# Reshaping a nanobody against a Bacillota methyltransferase domain protein

The starting design is a nanobody that meets its target, a methyltransferase domain-containing protein from Bacillota, mainly through CDR2 and CDR3. CDR2 lies against several loops, while CDR3 spans a helix end and neighbouring strands.

Target: MSEHDLTKLAGTFDRVARYFDIVRPLFIGPYRRAAEYALDRLVTSNSSPSIMDIGTGTGTLAGAFAAQGAKVTGVDISRGMLEQARKKHGHRVHFIQAPAHAPGRFGDDSFDMVSAAFALHEMPTDYRARVLGEMKRLAGQKVLIIDYIPNPNPVITLVEHVEKSYYRQFLAEIDDQLKQLFNNYEKKKLNHFMGLYLCDTGVRR

Starting design: EVQLVESGGGLVQAGESLRLSCAASGSTSSISGYGWYRQPPGKQREGVAAITRRDKITYAESVKGRFAISKANAKNTVYLQMNSLRPEDTAVYYCKVGLTSDGYWGQGTQVTVSS

Co-folded model of the target and the binder:
């Protein structure tokens, strides 16, 4: 994905930042359940596992992790999203403005887990693969993806077309991309339209 | 379906050492990491040490320099070497094995450190 394409993606996210506040209540419950599920599957030397949330938006998933005692860094390229995120969650989540493929100067395995919620379907195939690779590099134990599941209803398809996302490419490709990167992953439904993928980062070769 | 067998606990004097072990059997090919936790009397369970499949090691601040976690991949076994034990290390010690779809806890082994 070119630098021009990344700038366009950032501009799109900035424009829709306040619309995400309207739909936030629909995501709080599923995100809380997913965060609890994923945190229970970590091993850690302390009570505050470290999480990086890629494409954190207004911070709903990051906040769900923090409410359960995690040390959370939220990353998004959109200034508008992060302004809202800091208002809601800045007292317990650290937010960084950065692109998903380069979320800062962090070494391998710097976080116990790296997550992305409703960010990957916005990315074209090659960029999504690059971001998934970076998520795997940063995560010591797990990668958590929350996004659309197969058999979407027509309303979701229309909304994602208006937002010019890669929604249909994501649905077609995500299983193959995860199989290439991870030795093992689990798929689990959260509701009618969203699910989680919980991936084991495994051994580096 | 992972089974965990913990051993090595007991009663010791302050300043002495113990070595805990936890052997995992069953479907062990997907283990992402091992952790040691403890629950002191009347307190919540807390993390002590962890080692990932990639050999990244972390320790709770209270045990750094005294405790050492290690693993034997061929035996699917994790160890906790506990040196310079103190009465405040008295707790039930648990191992945890991390898997993609589940986490498995050992039954716990008592460590009691007398002054």
């Amino acid at each position: 994905m070119s630098e021009h394409d990344l700038t366009k993606l950032a501009g799109t996210f900035d424009r829709v930042a306040r619309y995400f506040d309207i739909v936030r209540p629909l995501f709080i419950g599923p995100y809380r359940r997913a965060a609890e599920y994923a945190l229970d599957r970590l091993v850690t030397s302390n009570s505050s596992p470290s999480i990086m949330d890629i494409g954190t938006g207004t911070g709903t998933l990051a906040g769900a992790f923090a409410a359960q005692g995690a040390k959370v860094t939220g990353v998004d390229i959109s200034r508008g999203m992060l302004e809202q995120a800091r208002k809601k969650h800045g007292h317990r989540v650290h937010f960084i403005q950065a692109p998903a493929h380069a979320p800062g100067r962090f070494g391998d395995d710097s976080f116990d887990m790296v997550s992305a919620a409703f960010a990957l379907h916005e990315m074209p195939t090659d960029y999504r693969a690059r971001v998934l690779g970076e998520m795997k590099r940063l995560a010591g134990q797990k990668v958590l993806i929350i996004d659309y599941i197969p058999n979407p209803n027509p309303v979701i398809t229309l909304v994602e077309h208006v937002e010019k996302s890669y929604y249909r490419q994501f649905l077609a490709e995500i299983d193959d991309q995860l199989k290439q990167l991870f030795n093992n992953y689990e798929k689990k439904k959260l509701n009618h339209f969203m699910g989680l993928y919980l991936c084991d980062t495994g051994v580096r070769r | 379906e992972v089974q965990l067998v913990e051993s090595g606990g007991g009663l010791v004097q302050a300043g002495e050492s113990l070595r805990l072990s936890c052997a995992a059997s069953g479907s062990t090919s997907s283990i992402s990491g091992y952790g040691w936790y403890r629950q002191p009397p009347g307190k919540q369970r807390e993390g002590v040490a962890a080692i990932t499949r990639r050999d990244k090691i972390t320790y709770a601040e209270s045990v750094k320099g005294r405790f050492a976690i290690s693993k034997a991949n061929a035996k699917n076994t994790v160890y906790l070497q506990m040196n310079s034990l103190r009465p405040e290390d008295t707790a039930v010690y648990y191992c945890k094995v991390g898997l993609t779809s589940d986490g498995y806890w050992g039954q716990g082994t008592q460590v009691t450190v007398s002054s």

Numbering is sequential along each chain, not by an antibody scheme. All structures and changes in binding described here are computed, and none is measured.

## 1. R54Y

The binder's Arg54, in CDR2, forms a salt bridge with target Asp109 and hydrogen-bonds to the backbone of Ala139, Thr201 and Gly202. What does tyrosine do here?

Prediction: Binding is far weaker, with no reliable pose. Tyrosine probably cannot replace arginine's charge and multiple hydrogen-bond donors. The starting design stays as the working design.

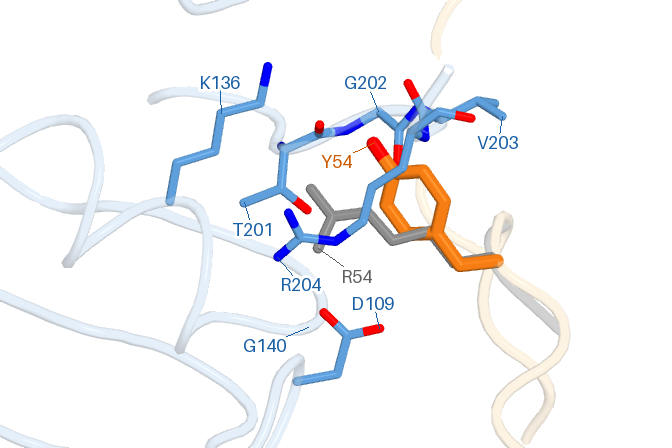
R54Y overlaid on the earlier pose, with the old side chain gray, the new one orange and target residues, including Asp109 and Thr201, blue. In every panel, a dashed line is a polar contact in that particular model; only those that persist from model to model count as bonds in the text.

## 2. Y34V

The binder's Tyr34, in CDR1, only grazes target Val43. How does the smaller valine fare?

Prediction: The variant binds far worse, has no dependable pose and is dropped. So light a contact does not explain this; the ring may support the binder's own loops.

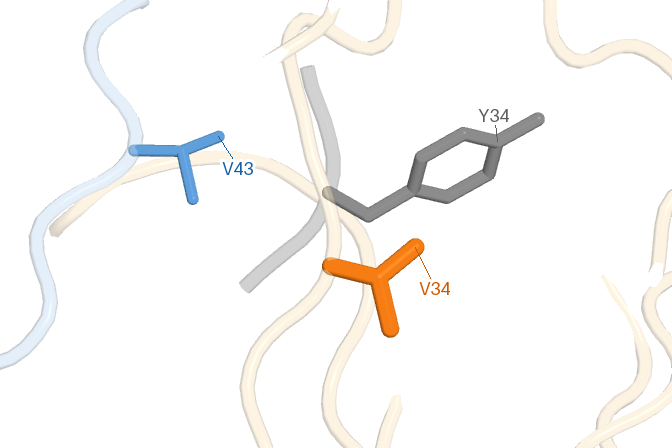
Y34V beside target Val43.

## 3. R53I and D102G

The binder's Arg53, in CDR2, rests on target Gly202 and Val203, and its Asp102, in CDR3, brushes target Arg41. What follows from removing both charges?

Prediction: The pair strengthens binding greatly, giving a new working design. Ile53 keeps the same packing, and Gly102 skims target Asp40 and Arg41. The binder's Thr100 gains hydrogen bonds to target Arg41 and Asp200, while its Leu99 loses one to Lys142. Glycine may let CDR3 resettle, but neither replacement can be credited alone.

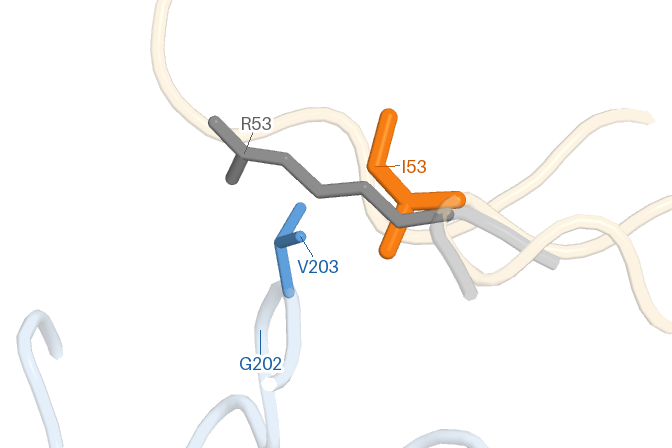
R53I with target Gly202 and Val203.

## 4. I53F and R54H

The binder's Ile53 lies on target Gly202 and Val203, beside Arg54 and its bridge to target Asp109. How do two rings compare?

Prediction: Binding is weaker, so neither is kept. Phe53 packs as isoleucine did. His54 hydrogen-bonds to target Thr201 and Arg204 but lacks the salt bridge and the bonds to Ala139 and Gly202, a plausible source of the loss.

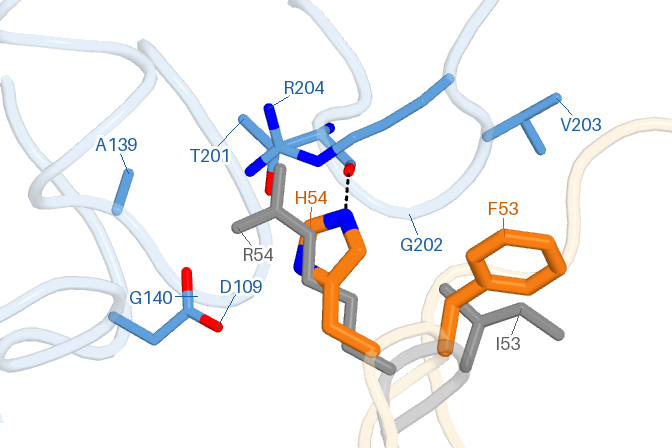
R54H and I53F near target Asp109, Thr201, Val203 and Arg204.

## 5. S101W and G103Q

In CDR3, the binder's Ser101 and Gly103 make backbone hydrogen bonds with target Arg41 and Asp40, respectively. What happens with larger side chains?

Prediction: They impair binding severely, leave no credible pose and are discarded. Either could crowd the close approach to the target helix.

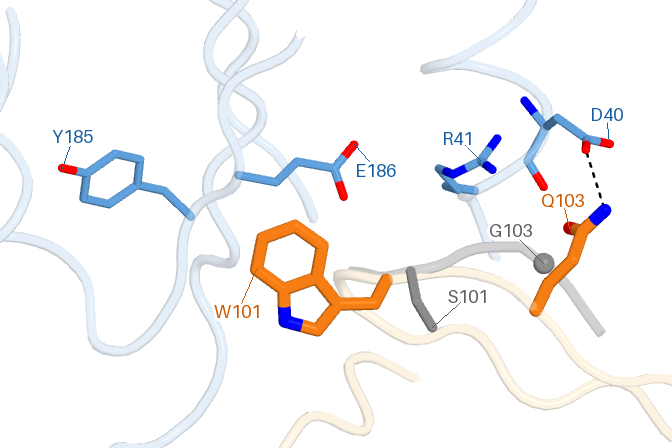
G103Q and S101W with target Asp40, Arg41, Tyr185 and Glu186.

## 6. S32D and T100L

The binder's Ser32, in CDR1, lightly meets target Arg41, Gln141 and Lys142. Its Thr100 hydrogen-bonds to target Asn184, Asp200 and Arg41. What do an acid and a hydrocarbon bring?

Prediction: Binding improves, and both join the working design. Asp32 forms a salt bridge with target Lys142. Leu100 keeps the backbone bond to Arg41 and nestles against the target strands at Lys142, Asn184 to Glu186 and Leu198 to Asp200. Charge pairing and nonpolar burial could both contribute.

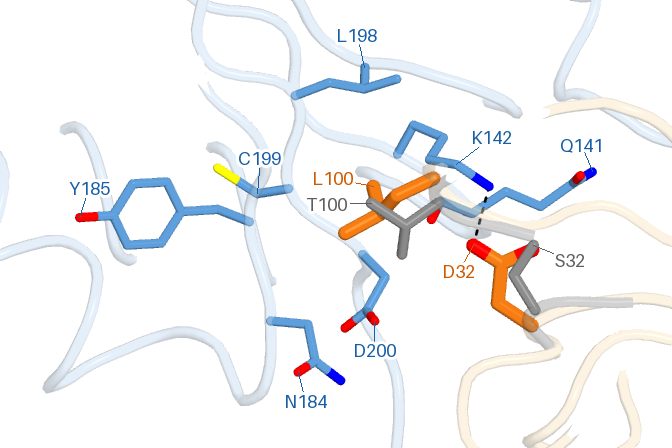
T100L and S32D among target Lys142, Asn184, Tyr185, Leu198 and Asp200.

## 7. L100Q

The binder's Leu100 sits against the target strands around Tyr185 and Leu198. What does polar glutamine change?

Prediction: Binding is much weaker, and leucine stays. Gln100 hydrogen-bonds to target Asn184 and Glu186 but gives up most of the packing, suggesting that a nonpolar fit matters more here.

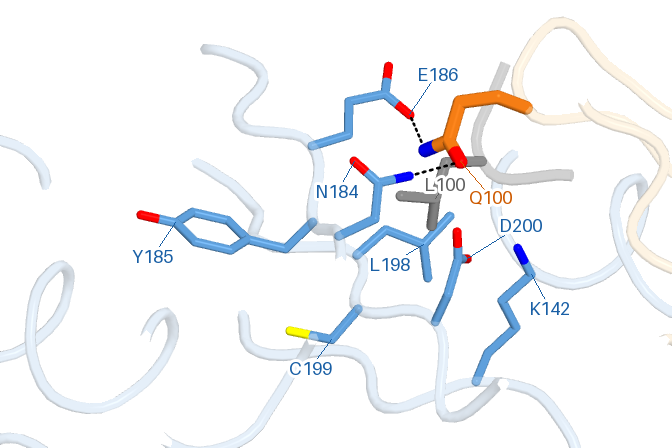
L100Q with target Asn184, Glu186 and Leu198.

## 8. L100R

The patch under the binder's Leu100 includes target Glu186, Asp200 and Lys142. How does a positive charge fare?

Prediction: Arginine weakens binding sharply and is set aside. It keeps the backbone bond to target Arg41 but otherwise engages only Asn184, forming no salt bridge. Lost packing is again the likely cost.

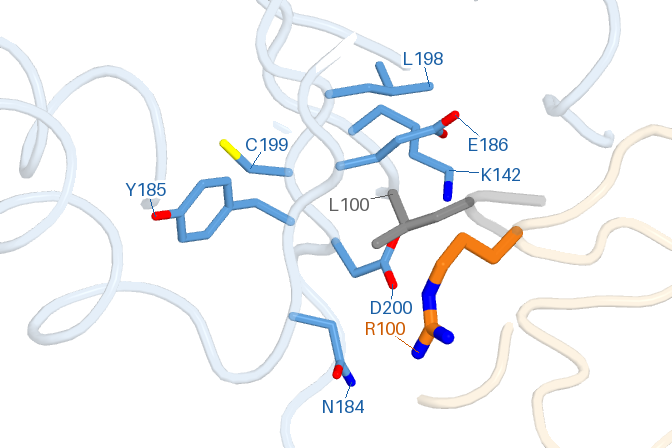
L100R near target Lys142, Asn184, Glu186 and Asp200.

## 9. L100F and G102S

The binder's Leu100 covers the strand patch, and its Gly102 skims target Asp40 and Arg41. What if both grow?

Prediction: The variant binds much worse, with an uncertain placement, and is not kept. The ring may be too bulky, or serine may restrict the loop; the two effects cannot be separated.

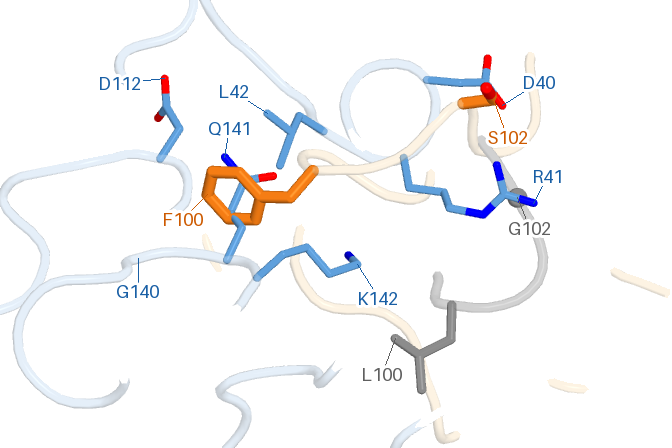
L100F and G102S overlaid on the earlier pose, near target Asp40, Arg41 and Lys142.

## 10. D32S and L99Y

The binder's Asp32 pairs with target Lys142, while its Leu99, in CDR3, just reaches Arg41 and Lys142. What do serine and tyrosine do?

Prediction: They impair binding greatly, so the working design stands. Ser32 offers Lys142 a hydrogen bond in place of the salt bridge, and Tyr99 remains peripheral. The missing charge may matter, though tyrosine's bulk could too.

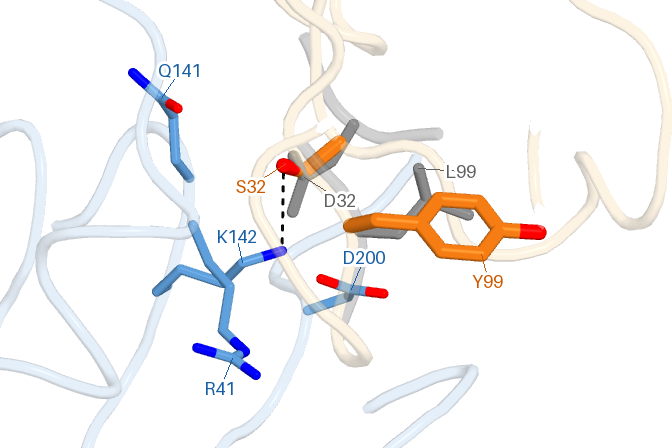
D32S and L99Y with target Arg41 and Lys142.

## 11. S30N and L100D

The binder's Ser30, in CDR1, grazes target Asn184 and Asp200, which its Leu100 also contacts. How do asparagine and aspartate compare?

Prediction: Binding is far weaker, no convincing pose emerges, and both are dropped. Burying an acid near target Glu186 and Asp200 is probably costly, although Asn30's part is unknown.

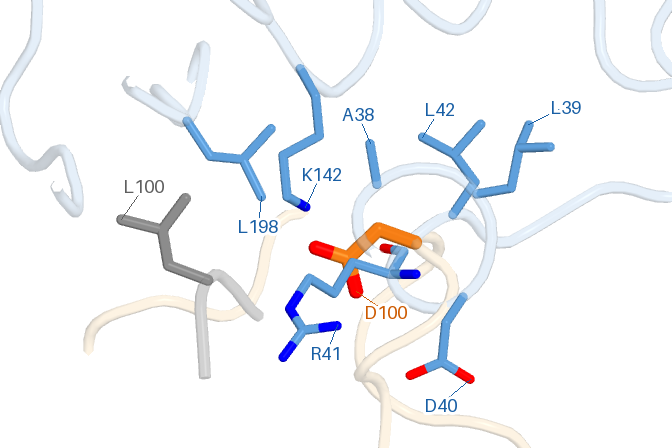
L100D overlaid on the earlier pose, near target Arg41, Lys142 and Leu198.

## 12. Y59R and S101D

The binder's Tyr59, in CDR2, and Ser101 hydrogen-bond through their backbones to target Ser45 and Arg41, respectively. What comes of charging both?

Prediction: The pair weakens binding heavily and is discarded. Arg59 loses the bond to Ser45. Asp101 keeps its backbone bond and adds one to target Glu186, but this may bring two acids uncomfortably close.

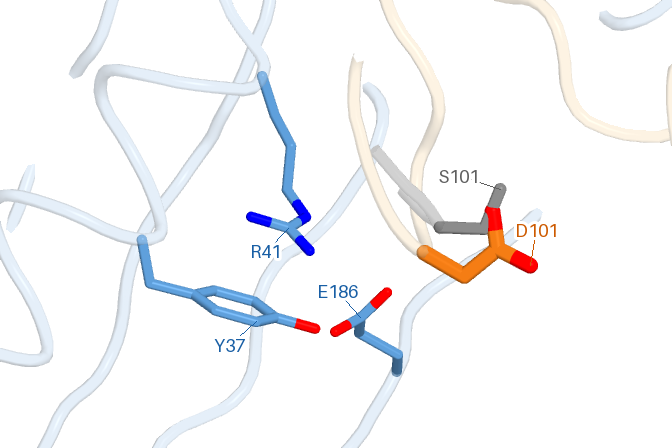
S101D with target Tyr37, Arg41 and Glu186.

## 13. G103D

The backbone of the binder's Gly103 bonds to target Asp40. What does aspartate do here?

Prediction: It impairs binding greatly, and glycine stays. The binder adopts a different pose, with Asp103 bridging to target Arg32. Crowding or repulsion near Asp40 may disfavor the original placement.

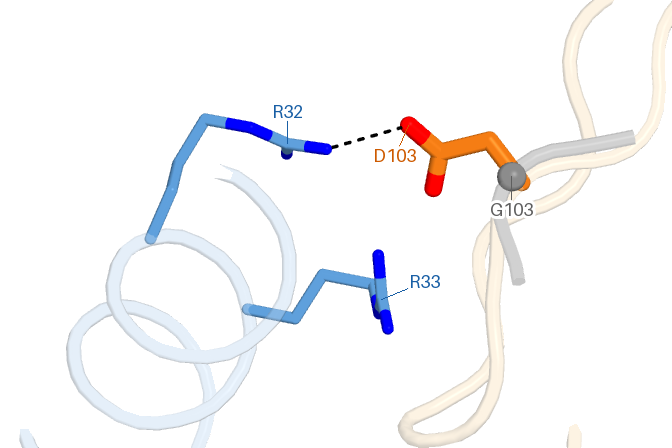
G103D near target Arg32 and Arg33, with the old binder overlaid on the new pose.

## 14. L99T

The binder's Leu99 has only glancing contact with target Arg41 and Lys142. How does a smaller, polar residue fare?

Prediction: The variant binds better and becomes the working design. Thr99 touches the same residues just as lightly, so the contacts do not explain the gain. Threonine may better suit the loop's shape or exposure to water.

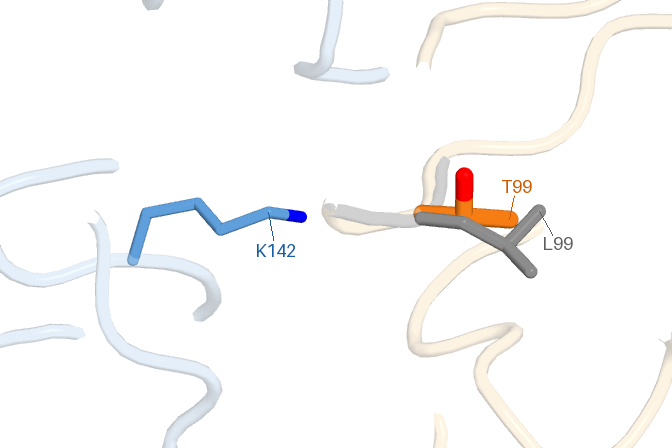
L99T beside target Lys142.

## 15. G98Q

The binder's Gly98, in CDR3, makes faint contact with target Arg41, Val43 and Lys142. What does adding glutamine's side chain do?

Prediction: Binding is much weaker and the pose is unresolved, so glycine remains. There may be no room for a side chain.

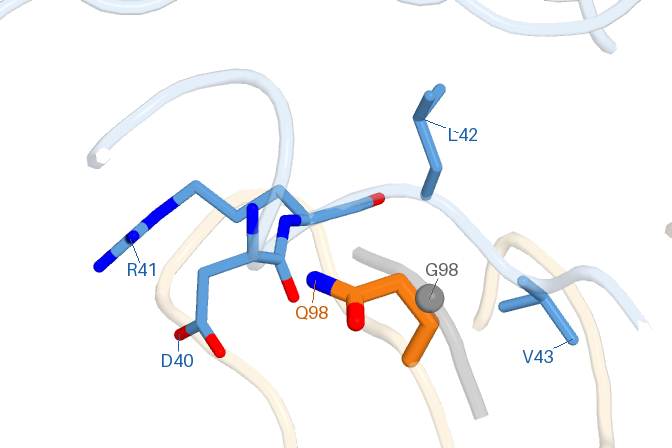
G98Q with target Asp40, Arg41, Leu42 and Val43.

## 16. R54G and V97W

The binder's Arg54 links target Asp109 with nearby loop backbones, and its Val97, in CDR3, brushes Val43. What if one shrinks and the other grows?

Prediction: The variant binds far worse and is dropped. Gly54 merely grazes target Val203, and Trp97 finds no lasting contact. The binder's Lys56 now bridges to Asp109, apparently without compensating for arginine's lost network, though tryptophan may also cost something.

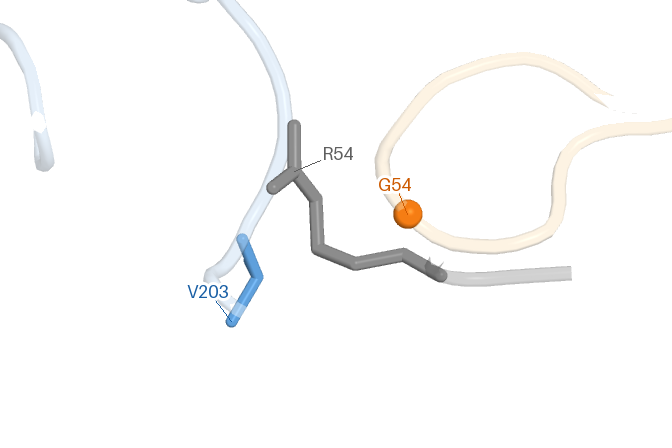
R54G near target Val203, with the old binder overlaid on the new pose.

## 17. G98R

The binder's Gly98 lies by target Arg41, Val43 and Lys142. What happens with arginine?

Prediction: It weakens binding severely, yields no trustworthy pose and is not kept. As with glutamine, space or backbone shape is the likely problem, perhaps compounded by positive neighbours.

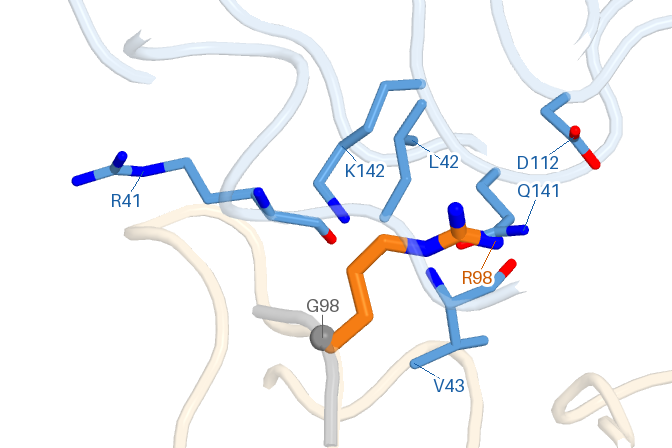
G98R overlaid on the earlier pose, near target Arg41, Val43 and Lys142.

## 18. G103Y

The binder's Gly103 holds its backbone bond to target Asp40. How does an uncharged ring fare?

Prediction: Binding is far weaker, with no settled pose, and glycine is retained. Together with the aspartate and glutamine variants, this suggests the position needs glycine's size or flexibility.

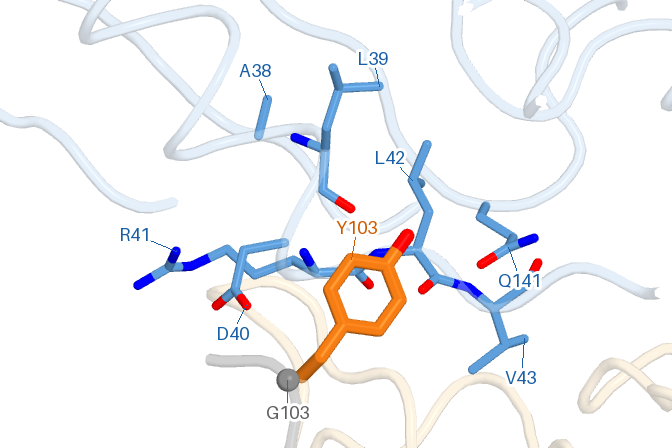
G103Y overlaid on the earlier pose, near target Leu39, Asp40 and Arg41.

## The final design and what the target favors

The best design is variant 14, carrying S32D, R53I, L99T, T100L and D102G. It is predicted to bind far better than the start, with a confidently modelled interface.

Final design: EVQLVESGGGLVQAGESLRLSCAASGSTSSIDGYGWYRQPPGKQREGVAAITIRDKITYAESVKGRFAISKANAKNTVYLQMNSLRPEDTAVYYCKVGTLSGGYWGQGTQVTVSS

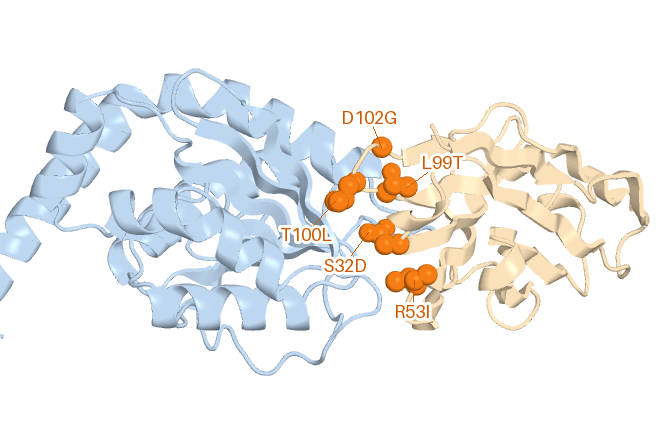
The final complex, with the target pale blue, the binder pale orange and side chains that differ from the start as orange spheres.

The predictions favor two anchors on the binder: Arg54, bonding to target Asp109 and the surrounding loop backbones, and Leu100, a medium-sized nonpolar residue against the target strands. The binder's Tyr37, Thr58 and Lys96 add hydrogen bonds along target Asp40 to Ser45, though none was varied.

They also favor binder Thr99 over leucine, and keeping Tyr34 and the glycines at 98 and 103. Binder Asp32 opposite target Lys142, nonpolar Ile53, small Ser101 and Gly102 fit the picture, but were only ever changed in pairs. The things to avoid are replacing Arg54, putting long polar or charged side chains at 100, and adding bulk where CDR3 hugs the target helix.